The target is ribosomal large subunit pseudouridine synthase C, a bacterial enzyme that converts uridine to pseudouridine in ribosomal RNA. The site considered here consists mostly of loops, with a few helix and strand residues.

Target sequence, possibly a single domain: MLLVAKKRSALRALHEQLRLKTMQKDYLALVRGQWQSHCKAVQAPLLKNILQSGERVVRVSSEGKPSETRFKVEERFAFATLVKASPITGRTHQIRVHTLHAGHPIAFDDRYGDREFDRQLAPTGLKRLFLHAAALRFEHPGTGETLRIEAPMDDQLRHCLKQLRQQAQK

Starting nanobody: EVQLVESGGGLVQPGGSLTLSCAASGFTFSSYIMAWYRQAPGKKRELVAFILSSGTPNYMDSVKGRFTISRDNAKNSVYLQMNSLRAEDTAVYYCAAIYLLRDDESWGQGTLVTVSS

Folding the sequences together gives this model.
């Protein structure tokens, strides 16, 4: 079950309707260290500020908006974890800040990341934020059937994981 | 189409209690995160508490232990029980519905809470 709507106009209409009602997005993120499996959600409120440059900066704050991201460990490595992140809300930079707040910044995040972690990952060939929109899940508006559309990781991300698996075997 | 109507505000003495209610219509209430915000005169609107669709409550530090948020999905309502009220709790209190997967909210009109002797 790969795609339900193949026409571009029907897909746009379906996405808009489902974004407002029942849509769920799953992301894959590579984070520093060992994510604790009992941490199944981060619910910290997020505050967005816009710098004079126009850049958006987000932090956890009691003045922020309610936010929730759910997490599940997908795979563990020697010094990193691949997690599935499922945001409930859609705040700016939400997954990036929630993972940082949990103590596990995302690989190659230029604002919220950790330069030492990125340096440790450089031999894997990773050169950009490891945050991948992996799946879209929604209920068919007519039948109520659950539908899932998946987007495969590109070669850079897949190669990074392959290298980490080889390192974990040492 | 989304409507949020707050009620229960009023004048109360320090140390007193008050229950705010928010009646919701125009959306599938049980699927939404619901929140209470407040805005004191001359200050920015700030989050007070929110309650997840699962019913799990969350509180800002300033109100933990004094305020309780709850929801009744059968009545499409969210409540804020406010105890041990202080002068700094004086504000207009707003109910909000947090849209799924969006950086946006729907707001009520607000209800005034005044804590004064």
């Amino acid at each position: 079950m790969l795609l339900v709507a193949k026409k571009r106009s029907a897909l746009r209409a379906l996405h808009e309707q489902l974004r407002l009602k029942t849509m769920q997005k799953d992301y894959l993120a590579l984070v520093r260290g060992q994510w604790q499996s009992h941490c199944k959600a981060v619910q910290a409120p997020l505050l967005k500020n816009i710098l004079q440059s126009g850049e958006r900066v987000v932090r956890v704050s009691s003045e922020g908006k309610p936010s929730e991201t759910r997490f599940k460990v997908e795979e563990r490595f020697a010094f990193a974890t691949l997690v599935k992140a499922s945001p409930i809300t859609g705040r700016t930079h939400q997954i990036r800040v929630h993972t940082l707040h949990a103590g596990h910044p995302i690989a190659f995040d230029d604002r919220y990341g950790d330069r030492e972690f990125d340096r440790q990952l450089a031999p894997t060939g990773l050169k950009r934020l490891f945050l991948h929109a992996a799946a879209l899940r929604f209920e068919h508006p007519g039948t109520g059937e659950t539908l899932r559309i998946e987007a495969p990781m590109d070669d850079q991300l897949r190669h990074c994981l392959k290298q980490l698996r080889q390192q974990a075997q040492k | 189409e989304v409507q949020l109507v707050e009620s229960g505000g009023g004048l109360v003495q320090p140390g007193g209690s008050l229950t705010l209610s928010c009646a919701a219509s125009g959306f599938t209430f049980s699927s939404y995160i619901m929140a209470w915000y407040r805005q004191a005169p001359g200050k920015k609107r700030e989050l007070v508490a929110f309650i997840l669709s699962s019913g799990t409550p969350n509180y800002m530090d300033s109100v933990k232990g004094r305020f309780t948020i709850s929801r009744d999905n059968a009545k499409n309502s969210v409540y804020l029980q406010m105890n041990s009220l202080r002068a700094e709790d004086t504000a207009v209190y707003y109910c909000a519905a947090i849209y799924l997967l969006r950086d946006d909210e729907s707001w009520g009109q607000g209800t005034l809470v005044t804590v004064s002797s």

Numbering is sequential along each chain and follows no antibody scheme. Nothing here is measured in an assay: structures and effects on binding are all model predictions.

## Round 1: position 33

Q: What does Ile33Leu, in the binder's CDR1, do?

A: The variant ranks lower, so the starting design remains the baseline, the best design so far. The replacement only moves a branch in a hydrophobic side chain. Neither design docks reliably, so contacts cannot explain the result.

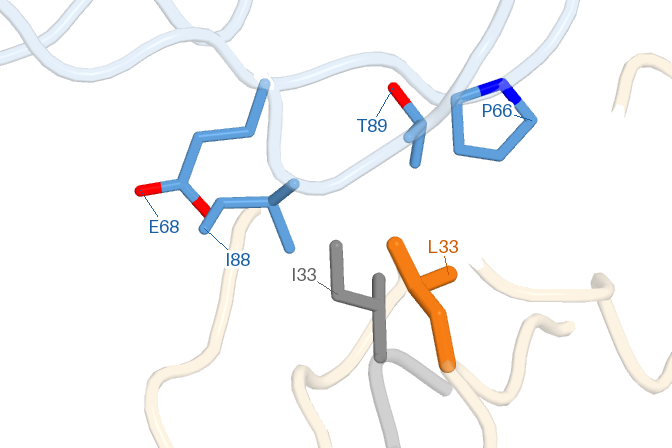
Ile33Leu is shown with the old side chain gray, the new one orange, and target Pro66, Glu68, Ile88 and Thr89 blue. In every panel, a dashed line is a polar contact in that particular model; only those that persist from model to model count as bonds in the text.

## Round 2: position 100

Q: How does Leu100Trp fare in CDR3?

A: Predicted affinity falls, and leucine stays. Tryptophan adds a large aromatic group, but with both poses uncertain, there is no telling what it meets.

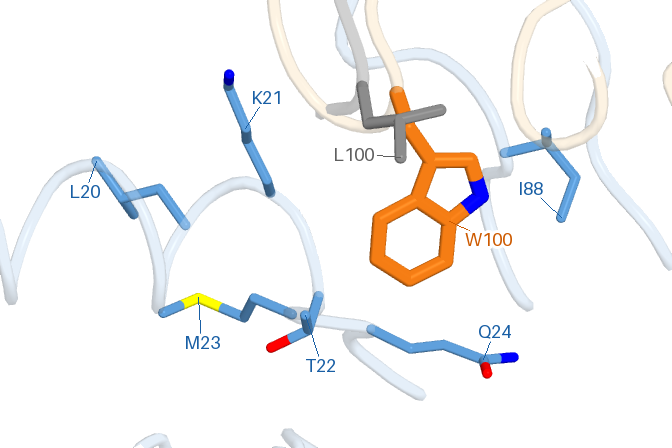
Leu100Trp is shown with target Leu20 through Gln24 and Ile88.

## Round 3: all three CDRs

Q: What follows from Ile33Gln + Phe50Tyr + Leu100Gly + Glu105Arg?

A: The combination is computed to be unfavorable and is dropped. It adds polar groups in CDR1 and CDR2, while removing a side chain and reversing a charge in CDR3. There is still no dependable pose, and no single replacement can be blamed.

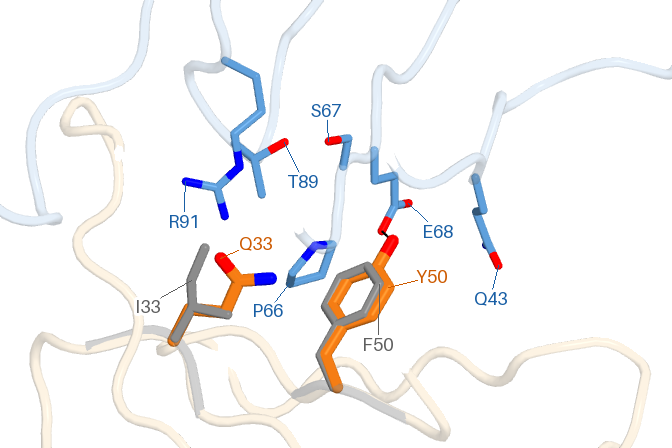
Phe50Tyr and Ile33Gln are shown on superimposed binders with target Gln43, Pro66, Glu68 and Arg91.

## Round 4: position 101

Q: What is the effect of Leu101Val in CDR3?

A: Predicted binding is weaker, leaving the baseline as it is. Valine shortens the side chain but keeps it hydrophobic. The binder's placement remains too uncertain to offer a reason.

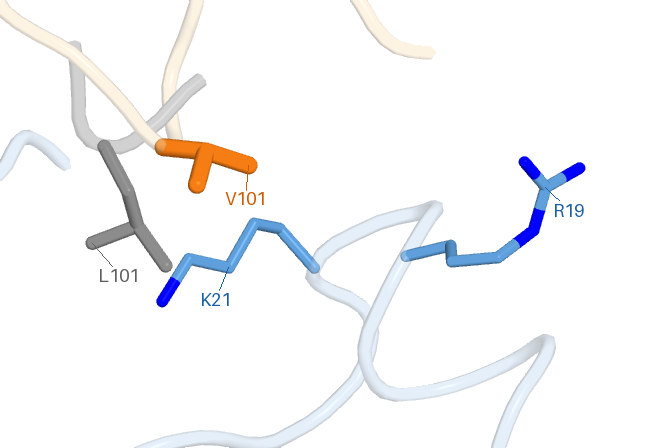
Leu101Val is shown on superimposed binders with target Arg19 and Lys21.

## Round 5: position 101

Q: What does Leu101Asp do at the same spot?

A: Predicted affinity rises sharply, and this variant becomes the baseline. The binder now has a well-defined pose, in which Asp101 just grazes target Gly90 and Arg91. A small polar group may suit this loop better than leucine or valine, though such light contact does not fully explain so large a gain.

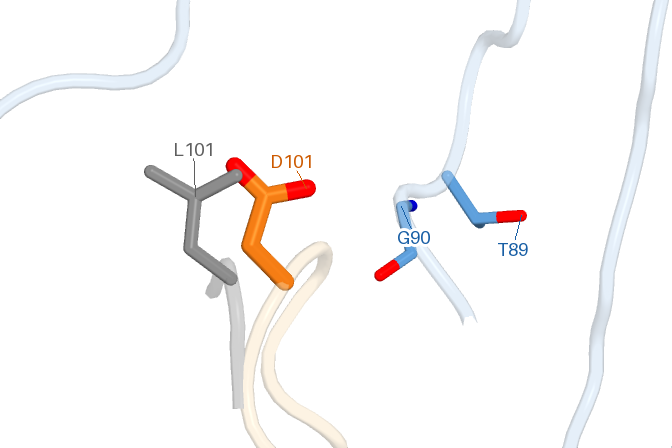
Leu101Asp is shown on superimposed binders with target Thr89 and Gly90.

## Round 6: position 50

Q: How does the design respond to Phe50Asn in CDR2?

A: It ranks far lower, so phenylalanine stays. Phe50 rests against target Pro66, whereas the asparagine variant has no reliable pose. Aromatic rings pair well with proline rings, and a short polar amide probably cannot supply that surface.

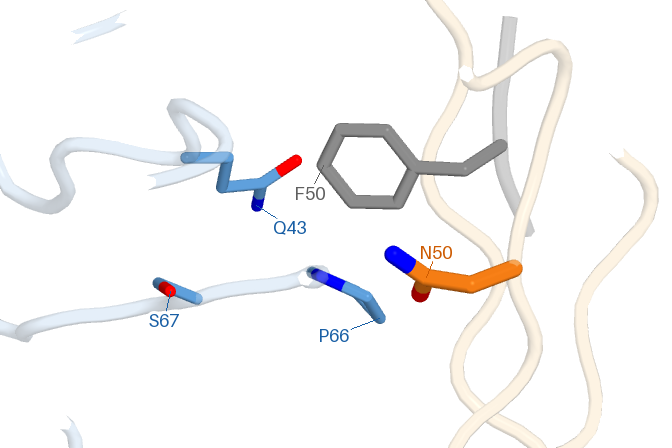
Phe50Asn is shown with target Gln43, Pro66 and Ser67.

## Round 7: position 101

Q: What happens with Asp101Gly in CDR3?

A: Predicted binding is much weaker, and aspartate is retained. Asp101 only brushes target Gly90 and Arg91, yet with glycine the whole pose becomes uncertain. Losing the polar side chain, or making the loop more flexible, may be responsible.

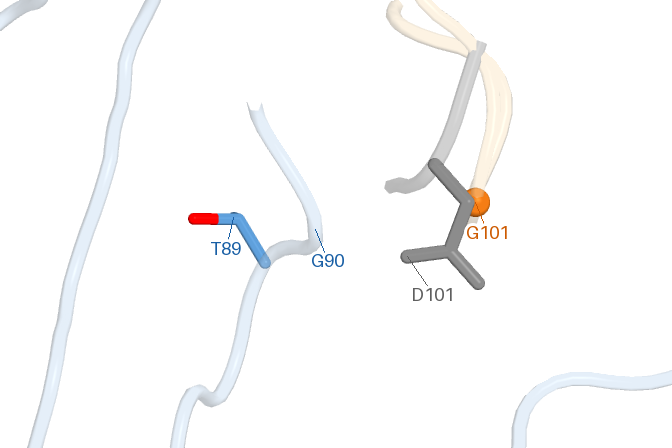
Asp101Gly is shown on superimposed binders with target Thr89 and Gly90.

## Round 8: position 100

Q: What does Leu100Asn do next door in CDR3?

A: The replacement is computed to be favorable and joins the baseline. Leu100 hydrogen-bonds through its backbone to target Arg91 and to the backbone of Gly90. Asn100 keeps the Arg91 bond and loses the Gly90 bond, but it also bonds to the backbone of target Ile88 and lies against Thr89. Its amide plausibly suits exposed backbone in a way that leucine and bulky tryptophan do not.

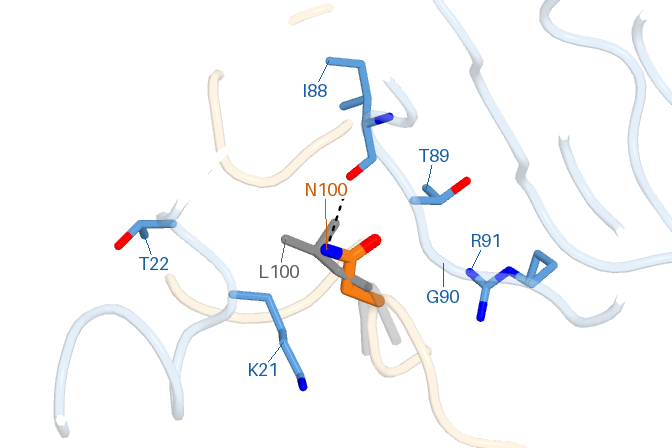
Leu100Asn is shown with target Ile88, Thr89, Gly90 and Arg91.

## Round 9: position 98

Q: How does Ile98Phe, also in CDR3, compare?

A: Predicted binding is stronger, and Phe98 is carried forward. Isoleucine contacts target Pro66, while phenylalanine covers both Pro66 and Lys65. The broader ring likely fits the proline and the lysine's hydrocarbon stem better. The gain comes despite lost packing between binder Leu47 and target Pro66, and between binder Asn100 and target Thr89.

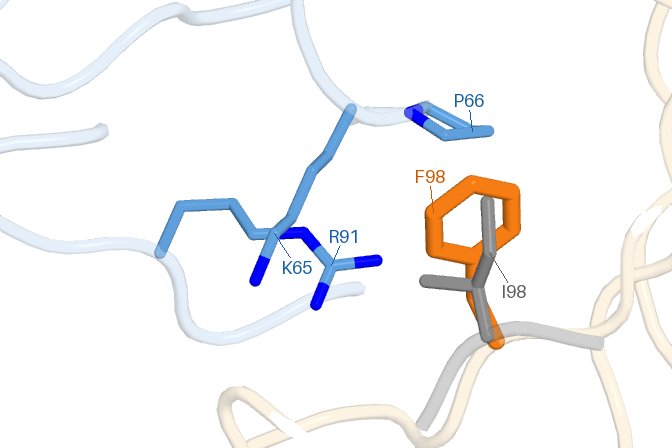
Ile98Phe is shown with target Lys65, Pro66 and Arg91.

## Round 10: position 50

Q: What comes of Phe50Arg in CDR2?

A: Predicted affinity falls steeply, and the baseline holds. The ring that sits on target Pro66 is gone, and the binder can no longer be placed with confidence. As with asparagine, a strongly polar group seems a poor partner for this nonpolar surface.

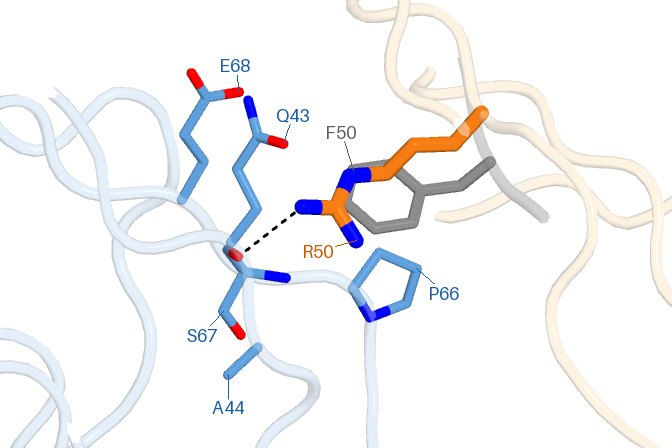
Phe50Arg is shown with target Gln43, Pro66, Ser67 and Glu68.

## Round 11: position 101

Q: Where does Asp101Ser in CDR3 rank?

A: It ranks about level with the baseline, which keeps aspartate. Asp101 by now hydrogen-bonds to the backbone of target Gly90. Serine instead nestles against target Lys21 and Gly90, and binder Asp103 loses its backbone hydrogen bond to target Lys65. Taken with leucine, valine and glycine, this suggests that position 101 needs a small polar side chain, with or without a charge.

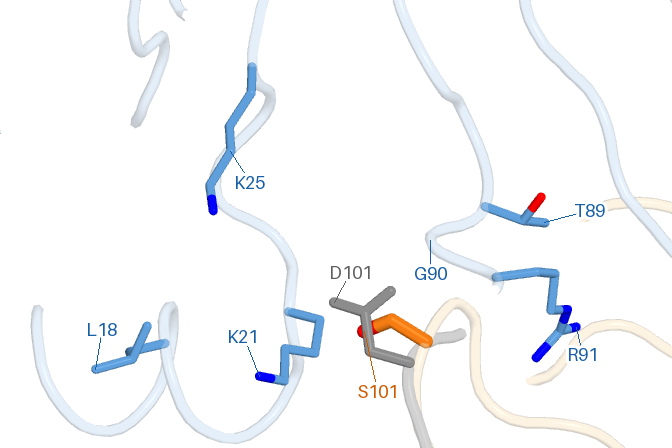
Asp101Ser is shown with target Lys21, Thr89, Gly90 and Arg91.

## Round 12: position 52

Q: What is the result of Leu52Tyr in CDR2?

A: The variant ranks lower and is set aside. Leucine only skims target Glu68 and Ile88, while tyrosine presses against both and hydrogen-bonds to Glu68. Elsewhere, binder Leu47 regains target Pro66, but binder Lys44 comes close to target Arg59. Repulsion between these positive charges may offset the added contacts, though the cause is uncertain.

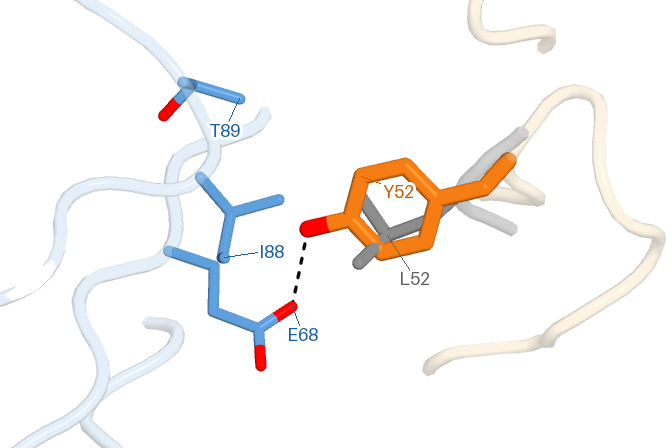
Leu52Tyr is shown with target Glu68, Ile88 and Thr89.

## Round 13: position 56

Q: How does Thr56His in CDR2 affect the prediction?

A: Predicted affinity is essentially unchanged, and threonine stays. Thr56 just reaches target Arg70, and histidine extends similarly faint contact to Gln43 and Glu68. Neither seems to engage firmly enough to matter.

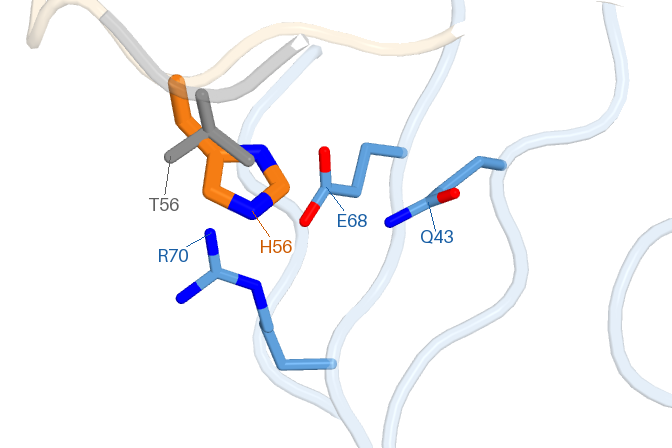
Thr56His is shown with target Gln43, Glu68 and Arg70.

## Round 14: position 50

Q: What about Phe50Met in CDR2?

A: It is computed to be unfavorable, so Phe50 remains. Like phenylalanine, methionine lies against target Pro66, while binder Asn58 shifts its hydrogen bond from the side chain of target Gln43 to its backbone. The penalty is milder than for asparagine or arginine, suggesting that a hydrophobic chain preserves the pose but a flat ring fits better.

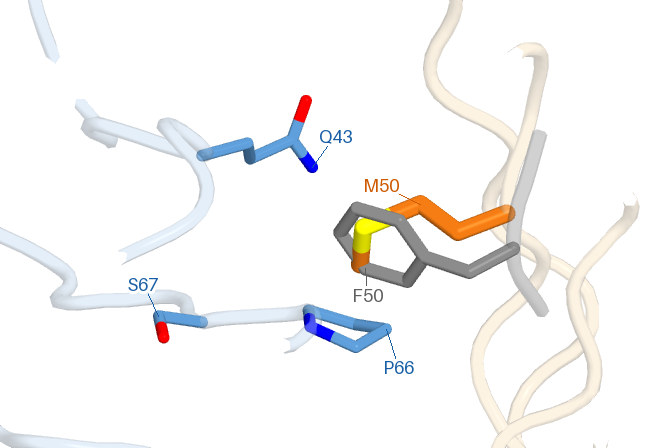
Phe50Met is shown with target Gln43, Pro66 and Ser67.

## Round 15: CDR1 and CDR2

Q: What does Ser31Asp + Tyr32Glu + Ile33Leu + Thr56Ser do?

A: The combination ranks higher and becomes the baseline. In CDR1, Asp31 gives up serine's faint contact with target Leu20, neither residue at position 32 holds a lasting contact, and Leu33 rests on target Pro66 as isoleucine does. In CDR2, Ser56 grazes target Arg70 much like threonine. Binder Leu47 regains Pro66, while backbone hydrogen bonds are lost from binder Tyr99 and Asn100 to target Arg91, and from binder Asp103 to target Lys65.

These contacts do not clearly explain the gain, and no one replacement earns the credit. Ile33Leu alone ranks lower in the starting design, so its effect may depend on context or be outweighed here.

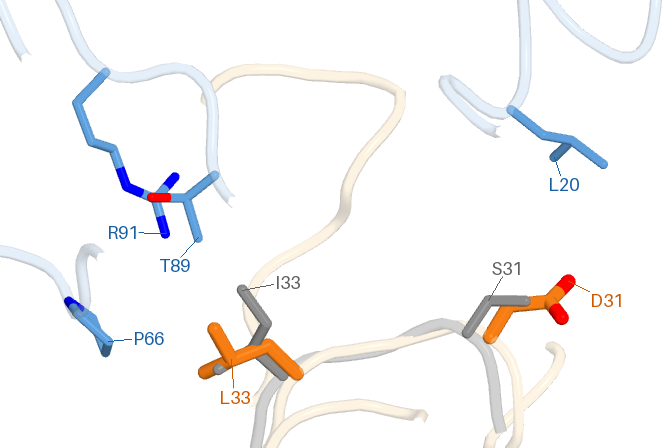
Ile33Leu and Ser31Asp are shown with target Leu20, Pro66, Thr89 and Arg91.

## What the target wants

The best design overall comes from round 15 and ranks far higher than the start. It carries Ser31Asp + Tyr32Glu + Ile33Leu + Thr56Ser + Ile98Phe + Leu100Asn + Leu101Asp.

Its sequence: EVQLVESGGGLVQPGGSLTLSCAASGFTFSDELMAWYRQAPGKKRELVAFILSSGSPNYMDSVKGRFTISRDNAKNSVYLQMNSLRAEDTAVYYCAAFYNDRDDESWGQGTLVTVSS

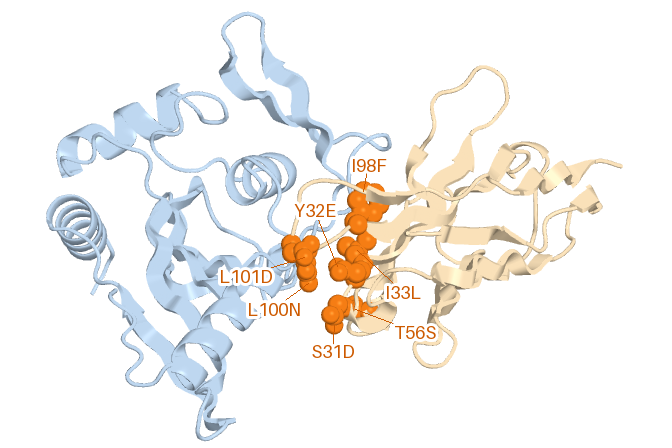
The whole complex is shown with the target pale blue, the binder pale orange, and side chains that differ from the start as orange spheres.

The predictions favor a hydrophobic cluster around target Pro66. In the confidently modelled final interface, binder Leu33, Leu47, Phe50 and Phe98 provide it, with phenylalanine the best residue tried at both 50 and 98.

In CDR3, they favor small polar side chains that can meet target backbone: asparagine at 100, and aspartate or serine at 101. The exact partner can shift, as Asn100 ends up bonded to the backbone of target Leu20. Acidic residues complement the target's lysines, with binder Asp103 forming salt bridges to Lys48 and Lys65, and binder Glu105 to Lys65. Binder Tyr37, Leu47 and Asn58 add hydrogen bonds to target Gly64, Ser62 and Gln43, respectively. No round isolates these salt bridges or supporting bonds.

The predictions argue against asparagine or arginine at 50, glycine or aliphatic side chains at 101, tryptophan at 100 and tyrosine at 52, where added contacts still accompany weaker predicted binding.